Nanobody variants against an Aplysiidae globin

The target is a globin from Aplysiidae: MSLSAAEADLAGKSWAPVFANKDANGDAFLVALFEKFPDSANFFADFKGKSVADIKASPKLRDVSSRIFTRLNEFVNNAADAGKMSAMLSQFAKEHVGFGVGSAQFENVRSMFPGFVASVAAPPAGADAAWTKLFGLIIDALKAAGK

The starting nanobody, numbered sequentially along its chain: EVQLLESGGGEVQPGGSLRLSCAASGFSFDVYLMSWYRQAPGKQREWVSTILIDGSTNYAESVKGRFTISRDNAKNTLYLQMSSLRAEDTAVYYCAKVLFPRGRPEENIVDYWGQGTLVTVKP

Structure prediction before any mutation:
């Protein structure tokens, strides 16, 4: 239940320039996500009922985006370690049970994230498949927890 | 509503220069990759240039060294500076908001197209 070493390397190489400017890129990803999938904002207490323009102007955007990107960085850094991934995926699913956030919301993220990474800096070939698999593991963990 | 409005096209002699502009509205311009495409008469639309969120740029081999893509996020405007123009550059040029960028620009899926601006390079 992990990426191969080759897949983890591709995800890591594509991720490095995104994470190097995580504040700006994290904010940009959430704005793009909420423009494409407006209902996604309603799962965040800080953003429920707000327009994308209000969210973009809110200091809470950085707080939310920083947490998300820091957590994703942990997944990327451990993506080829099956034991760590199993524990991290289990903990991630446990955390989300109480929020009403399930696999469908992360399918929306999976649909956009490889393209977002490619929008920031050109990734190595195969990175999009590596990201799709990583989010697939997250989605599967949420489904196994009944989400 | 998303709008992409190109301007700056016209007729030019070989070796001349033009600057194309694309005014964008209806979306958060600064969080998306933007591209220029072109379509010559009787040809398929082809990718010309892309500017990424980090400001890095990519060019089709046929225009590399002659064209410069840029953006002004404060003005929601995309630019294409064209120099050393040749007859084969004659085309309608389109501003594009890309929906699903891929690692290779020819595989990108475009979300919205502008209406285009005609560039004619005289023989």
């Amino acid at each position: 239940m992990s990426l191969s070493a080759a897949e983890a390397d591709l995800a890591g190489k594509s991720w490095a320039p995104v994470f190097a400017n995580k504040d700006a890129n994290g904010d940009a990803f959430l704005v793009a996500l909420f423009e494409k999938f407006p209902d996604s904002a309603n799962f965040f207490a800080d953003f429920k009922g707000k327009s994308v323009a209000d969210i973009k102007a809110s200091p809470k955007l950085r707080d939310v985006s920083s947490r998300i990107f820091t957590r994703l960085n942990e997944f990327v850094n451990n993506a080829a370690d099956a034991g760590k991934m199993s524990a991290m995926l289990s903990q991630f699913a446990k955390e989300h049970v109480g929020f009403g956030v399930g696999s469908a919301q992360f399918e929306n993220v999976r649909s956009m994230f490889p393209g977002f990474v490619a929008s920031v800096a050109a990734p190595p070939a195969g990175a999009d498949a590596a990201w799709t698999k990583l989010f697939g593991l997250i989605i599967d963990a949420l489904k196994a927890a009944g989400k | 509503e998303v709008q992409l409005l190109e301007s700056g096209g016209g007729e030019v002699q070989p070796g001349g220069s033009l600057r194309l502009s694309c005014a964008a509205s209806g979306f958060s311009f600064d969080v998306y990759l933007m591209s220029w495409y072109r379509q010559a008469p009787g040809k398929q639309r082809e990718w010309v240039s892309t500017i990424l969120i980090d400001g890095s740029t990519n060019y089709a081999e046929s225009v590399k060294g002659r064209f410069t893509i840029s953006r002004d996020n404060a003005k929601n405007t995309l630019y294409l500076q064209m120099s050393s123009l040749r007859a084969e550059d004659t085309a309608v040029y389109y501003c594009a908001k890309v929906l699903f960028p891929r690692g290779r620009p020819e595989e990108n899926i475009v979300d919205y197209w502008g209406q285009g601006t005609l560039v004619t390079v005289k023989p």

Every structure here is predicted, and the binding outcomes are computed from those structures rather than measured.

Trial 1. In the I53->L variant, predicted recognition of the target is far better. In CDR2, either side chain rests against target F116, S119 and V120, and the backbone hydrogen bonds to that of S119. The unchanged contacts do not explain the gain, though leucine, which branches farther from the backbone, may fit this helical surface more comfortably. L53 joins the parent sequence, the best design so far.

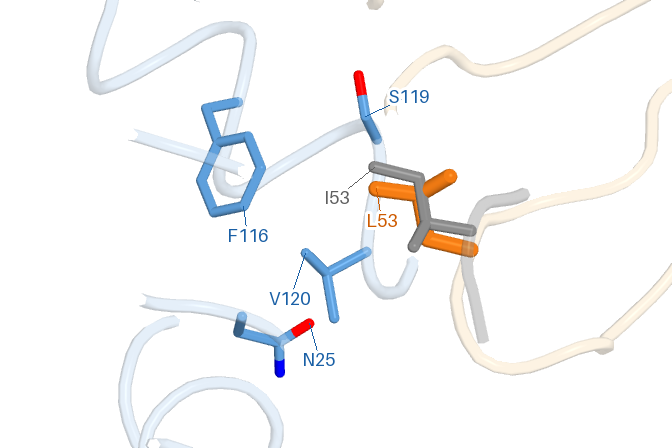
I53->L, with the old side chain in gray, the new one in orange, and target N25, F116, S119 and V120 in blue. These views use one predicted model apiece and draw its polar contacts as dashes; the description keeps to bonds found in a majority of the models.

Trial 2. Y32->N is predicted to bind far more loosely than the parent sequence. The CDR1 tyrosine lies against target A32 and E35 and hydrogen bonds to E35. Asparagine, probably too short to do the same, only grazes E35. Binder V31 also loses target A32 and binder L53 loses target F116, although binder F100 picks up target G115.

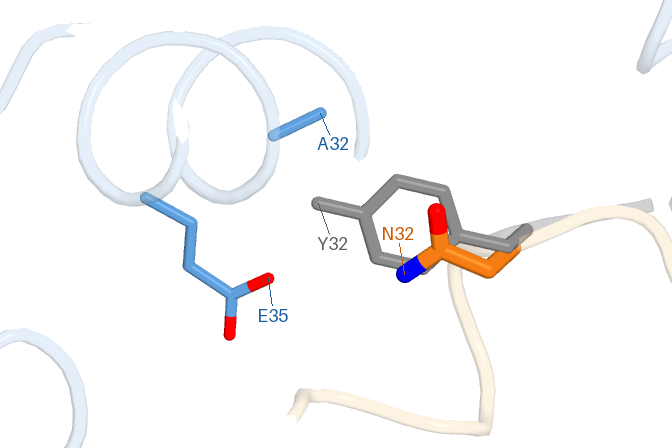
Y32->N beside target A32 and E35.

Trial 3. The computed consequence of P101->I is greatly weakened binding. The CDR3 proline sits against target G115, A118 and S119, whereas the isoleucine variant cannot be placed reliably. Proline's compact ring may both brace the loop and suit a patch of such small residues.

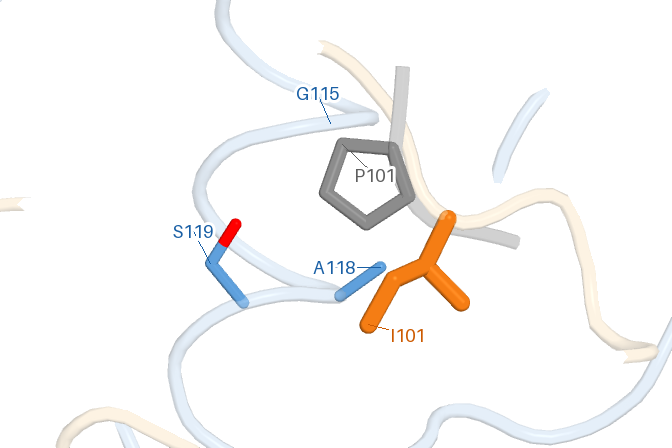
P101->I beside target G115, A118 and S119.

Trial 4. In the L53->S variant, modelled recognition is far poorer. Leucine covers target F116, S119 and V120, but with serine no dependable binding arrangement emerges. Serine could still offer a backbone hydrogen bond, so the likely problem is the missing nonpolar side chain.

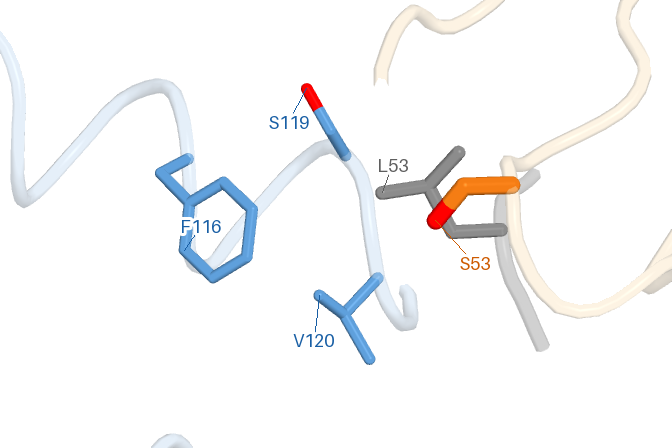
L53->S, laid onto the parent's pose, with target F116, S119 and V120.

Trial 5. Y32->K is expected to bind far more loosely than the parent sequence. Tyrosine's contacts with target A32 and E35 give way to an uncertain placement of the nanobody. Lysine could in principle pair with the glutamate, but charge apparently cannot replace a flat ring tipped with a hydroxyl.

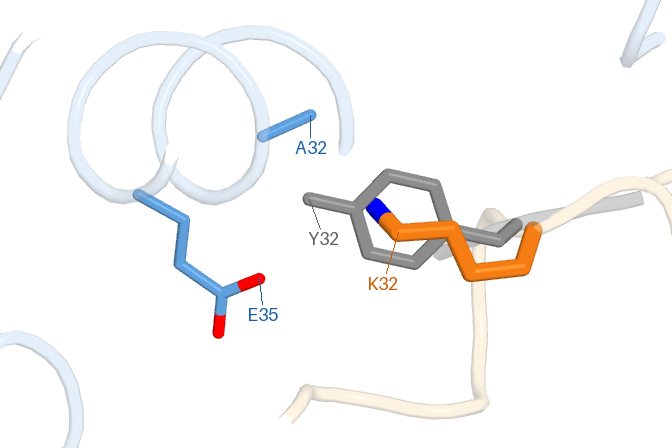
Y32->K, laid onto the parent's pose, with target A32 and E35.

Trial 6. The predicted consequence of L52->I is much weaker binding. This CDR2 leucine nestles against target S119, V120 and A121, which isoleucine only skims. Binder D54 also loses its backbone hydrogen bond with target V120 and its packing against V120 and A121. Branching next to the backbone may ease this stretch of the loop away from the target.

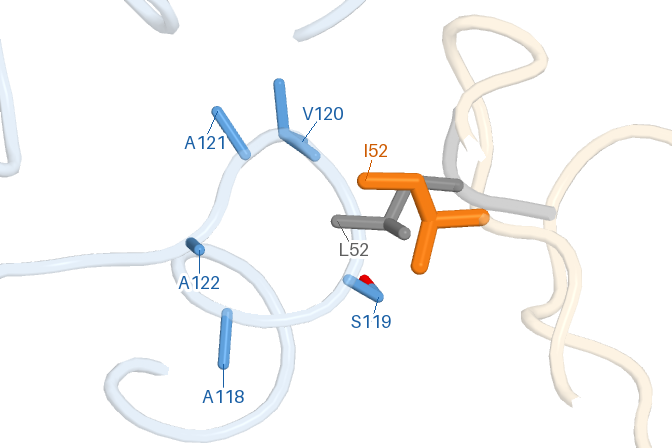
L52->I beside target A118, S119, V120, A121 and A122.

Trial 7. In the L53->H variant, computed recognition is far poorer. Where leucine meets target F116, S119 and V120, histidine yields no trustworthy complex. Its rigid polar ring probably suits this largely nonpolar patch badly. Together with serine and isoleucine, it suggests that both hydrophobicity and shape matter here.

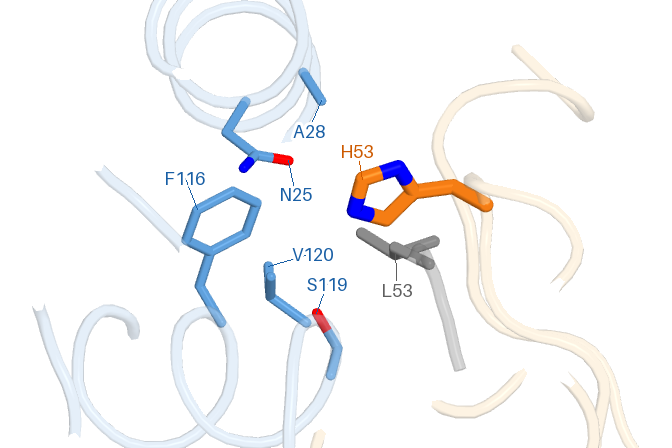
L53->H beside target N25, A28, F116, S119 and V120.

Trial 8. Y32->I is modelled as far looser than the parent sequence. Isoleucine keeps no lasting contact with the target, giving up tyrosine's hold on A32 and E35. Binder V31 loses target A32, and binder L53 loses target F116. New packing of binder S28 against target E35 and a backbone hydrogen bond from binder L99 to target K36 do not compensate. Hydrophobicity alone seems insufficient at this position.

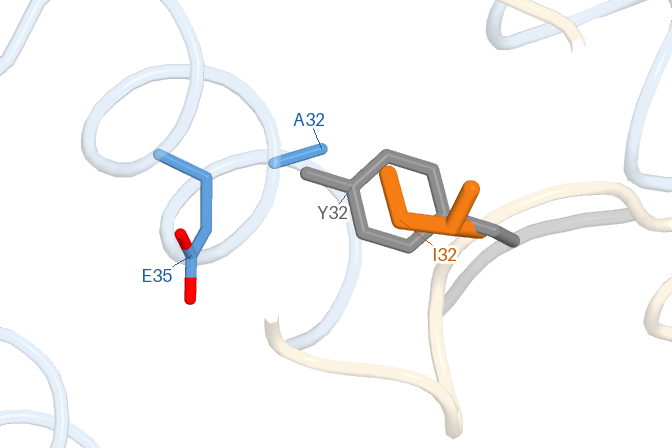
Y32->I beside target A32 and E35.

Trial 9. The expected consequence of L33->F is greatly weakened binding. Both CDR1 side chains touch target S119, but with phenylalanine, binder V31 parts from target A32 and binder L53 from target F116. The larger ring may crowd the interface and shift its neighbours.

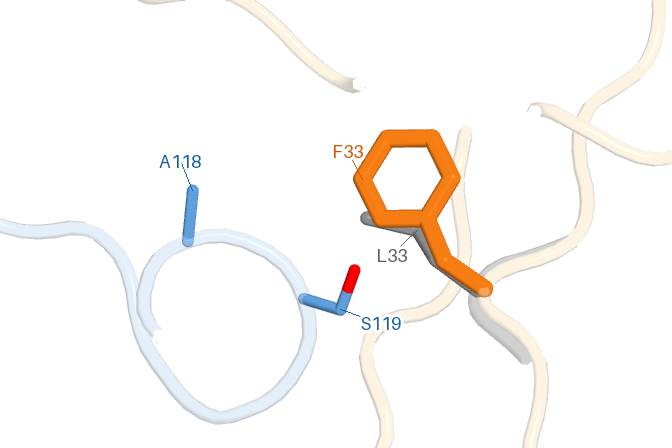
L33->F beside target A118 and S119.

Trial 10. In the V31->K variant, predicted recognition is far poorer. The binder's CDR1 valine fits against a nonpolar helical patch formed by target A28, V31 and A32. With lysine, the nanobody has no reliable position, plausibly because a long, charged side chain is costly to bury there.

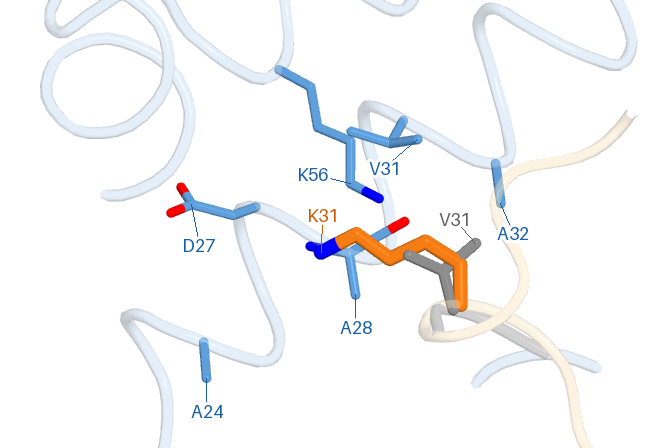
V31->K, laid onto the parent's pose, with target A24, D27, A28, V31, A32 and K56.

Trial 11. S28->I is predicted to bind more loosely than the parent sequence. The CDR1 serine hydrogen bonds to target E35 through both its backbone and its side chain. Isoleucine keeps the backbone bond and leans on target V31, E35 and K56, but has no hydroxyl. The lost polar interaction appears to be worth more than the added packing.

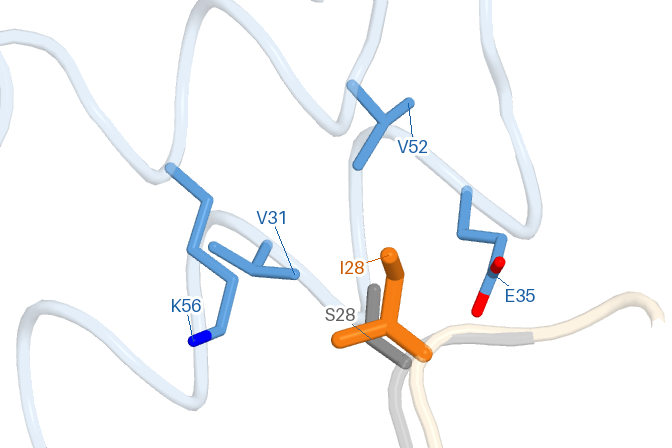
S28->I beside target V31, E35, V52 and K56.

Trial 12. The computed consequence of G103->R is strengthened binding. The CDR3 glycine only brushes target P123 and A122, while arginine reaches A125 in the same target loop. Binder F100 gains contact with target P114 and G115, and binder S28 with target K56. No salt bridge appears for R103, so the benefit may come from its reach and a better seated loop. R103 joins L53 in the parent sequence.

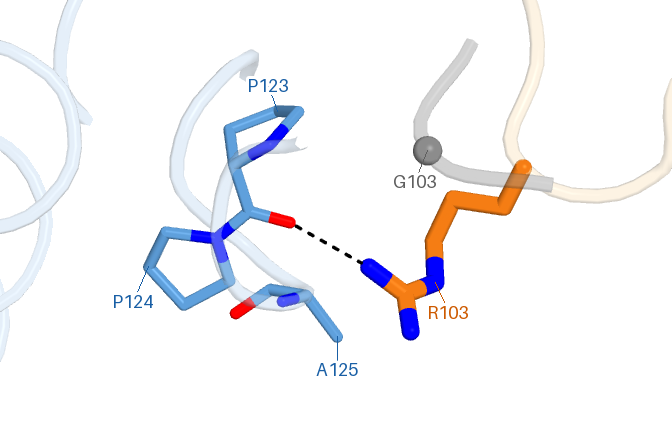
G103->R beside target P123, P124 and A125.

Trial 13. In the Y32->N variant of this updated parent, modelled recognition is far poorer. Asparagine again gives up the packing against target A32 and the hydrogen bond to E35, which it scarcely reaches. This time binder L52 also loses target V120. The added CDR3 contacts do not seem to make the tyrosine dispensable.

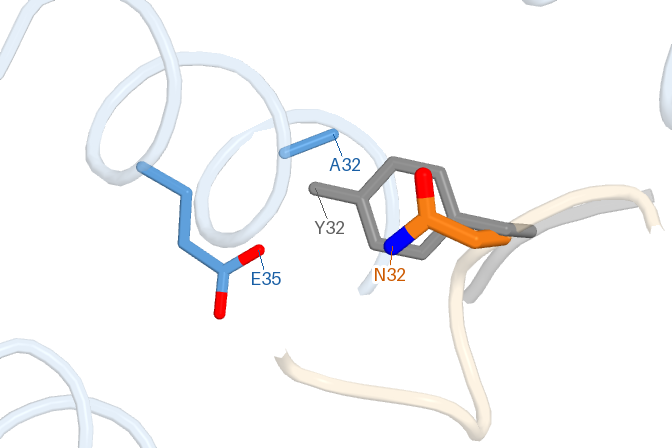
Y32->N beside target A32 and E35.

Trial 14. F27->W is probably indistinguishable from the parent sequence in predicted binding. Either aromatic residue at this CDR1 position makes only glancing contact with target E35, so the larger ring seems to have little to add or disturb. The parent keeps F27.

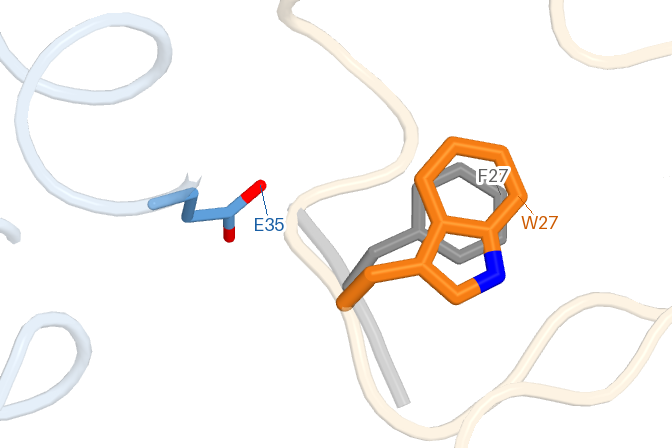
F27->W beside target E35.

Trial 15. The expected consequence of Y32->R is much weaker binding. Arginine hardly meets target A32 and E35, and no salt bridge replaces tyrosine's hydrogen bond. Binder L53 loses target F116, and binder P101 loses target S119. As with lysine, a complementary charge seems of little use without the geometry to present it.

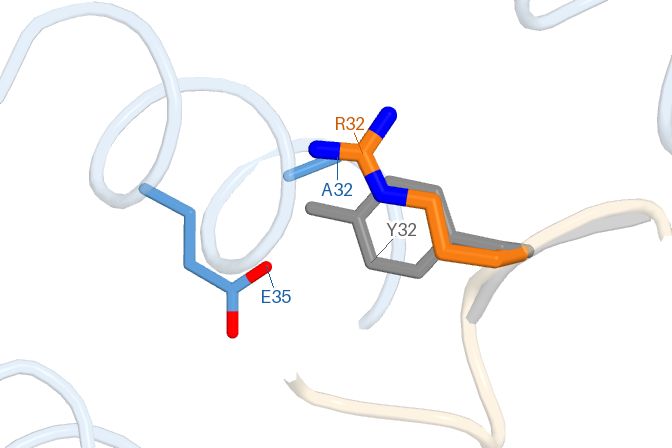
Y32->R beside target A32 and E35.

Trial 16. In the L33->A variant, predicted recognition is better. Alanine touches target S119 as leucine does, and binder F100 gains target A118. Binder L52, L53 and P101 lose target V120, F116 and G115 respectively, so the contacts alone do not account for the gain. Given the phenylalanine result, a smaller side chain may let the loops settle more easily. A33 is carried into the parent sequence.

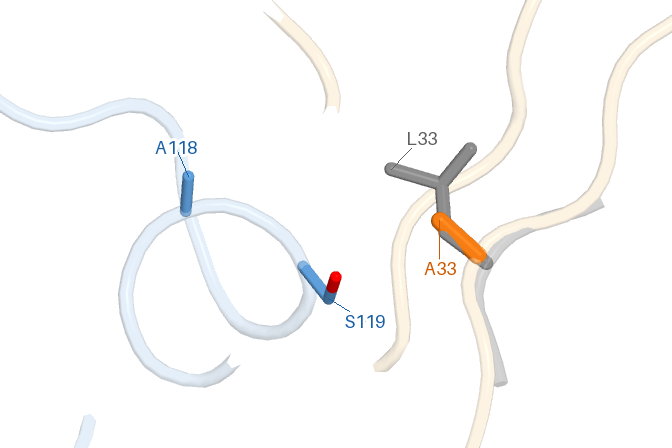
L33->A beside target A118 and S119.

The best design overall is L33->A/I53->L/G103->R, with a confidently modelled interface and far better predicted binding than the start: EVQLLESGGGEVQPGGSLRLSCAASGFSFDVYAMSWYRQAPGKQREWVSTILLDGSTNYAESVKGRFTISRDNAKNTLYLQMSSLRAEDTAVYYCAKVLFPRRRPEENIVDYWGQGTLVTVKP

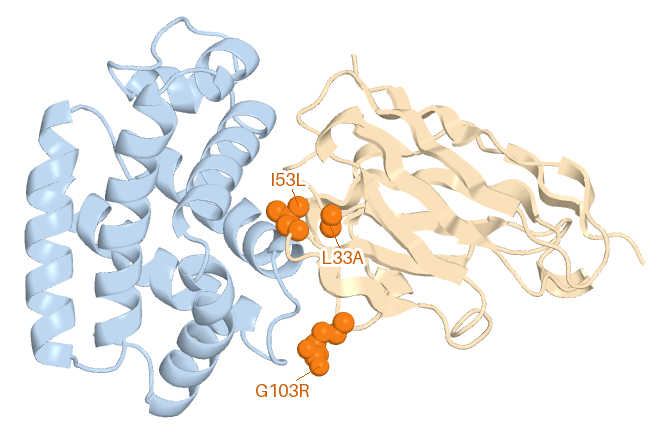
The whole final complex, with the target in pale blue, the binder in pale orange, and binder A33, L53 and R103 as orange spheres.

The predictions favor a binder that holds two helical patches and an adjoining loop. Against target A28 to E35, they favor a compact nonpolar V31 in the binder, with S28 and Y32 hydrogen bonding to the glutamate. Against target P114 to A122, they favor leucines at binder positions 52 and 53, proline at 101 and a small side chain at 33, while arginine at 103 extends the interface to target A125. The final model also has binder F100 packed against the target, backbone hydrogen bonds from binder L53 and D54 to target S119 and V120, and salt bridges from binder D30 and R102 to target K56 and D128, though positions 30, 54, 100 and 102 are never varied.

The predictions argue against trading binder Y32 for an amide, aliphatic or basic side chain, and against isoleucine at 28, 52, 53 or 101. They also favor keeping polar side chains out of position 53, a long charged one out of 31, and bulk out of 33.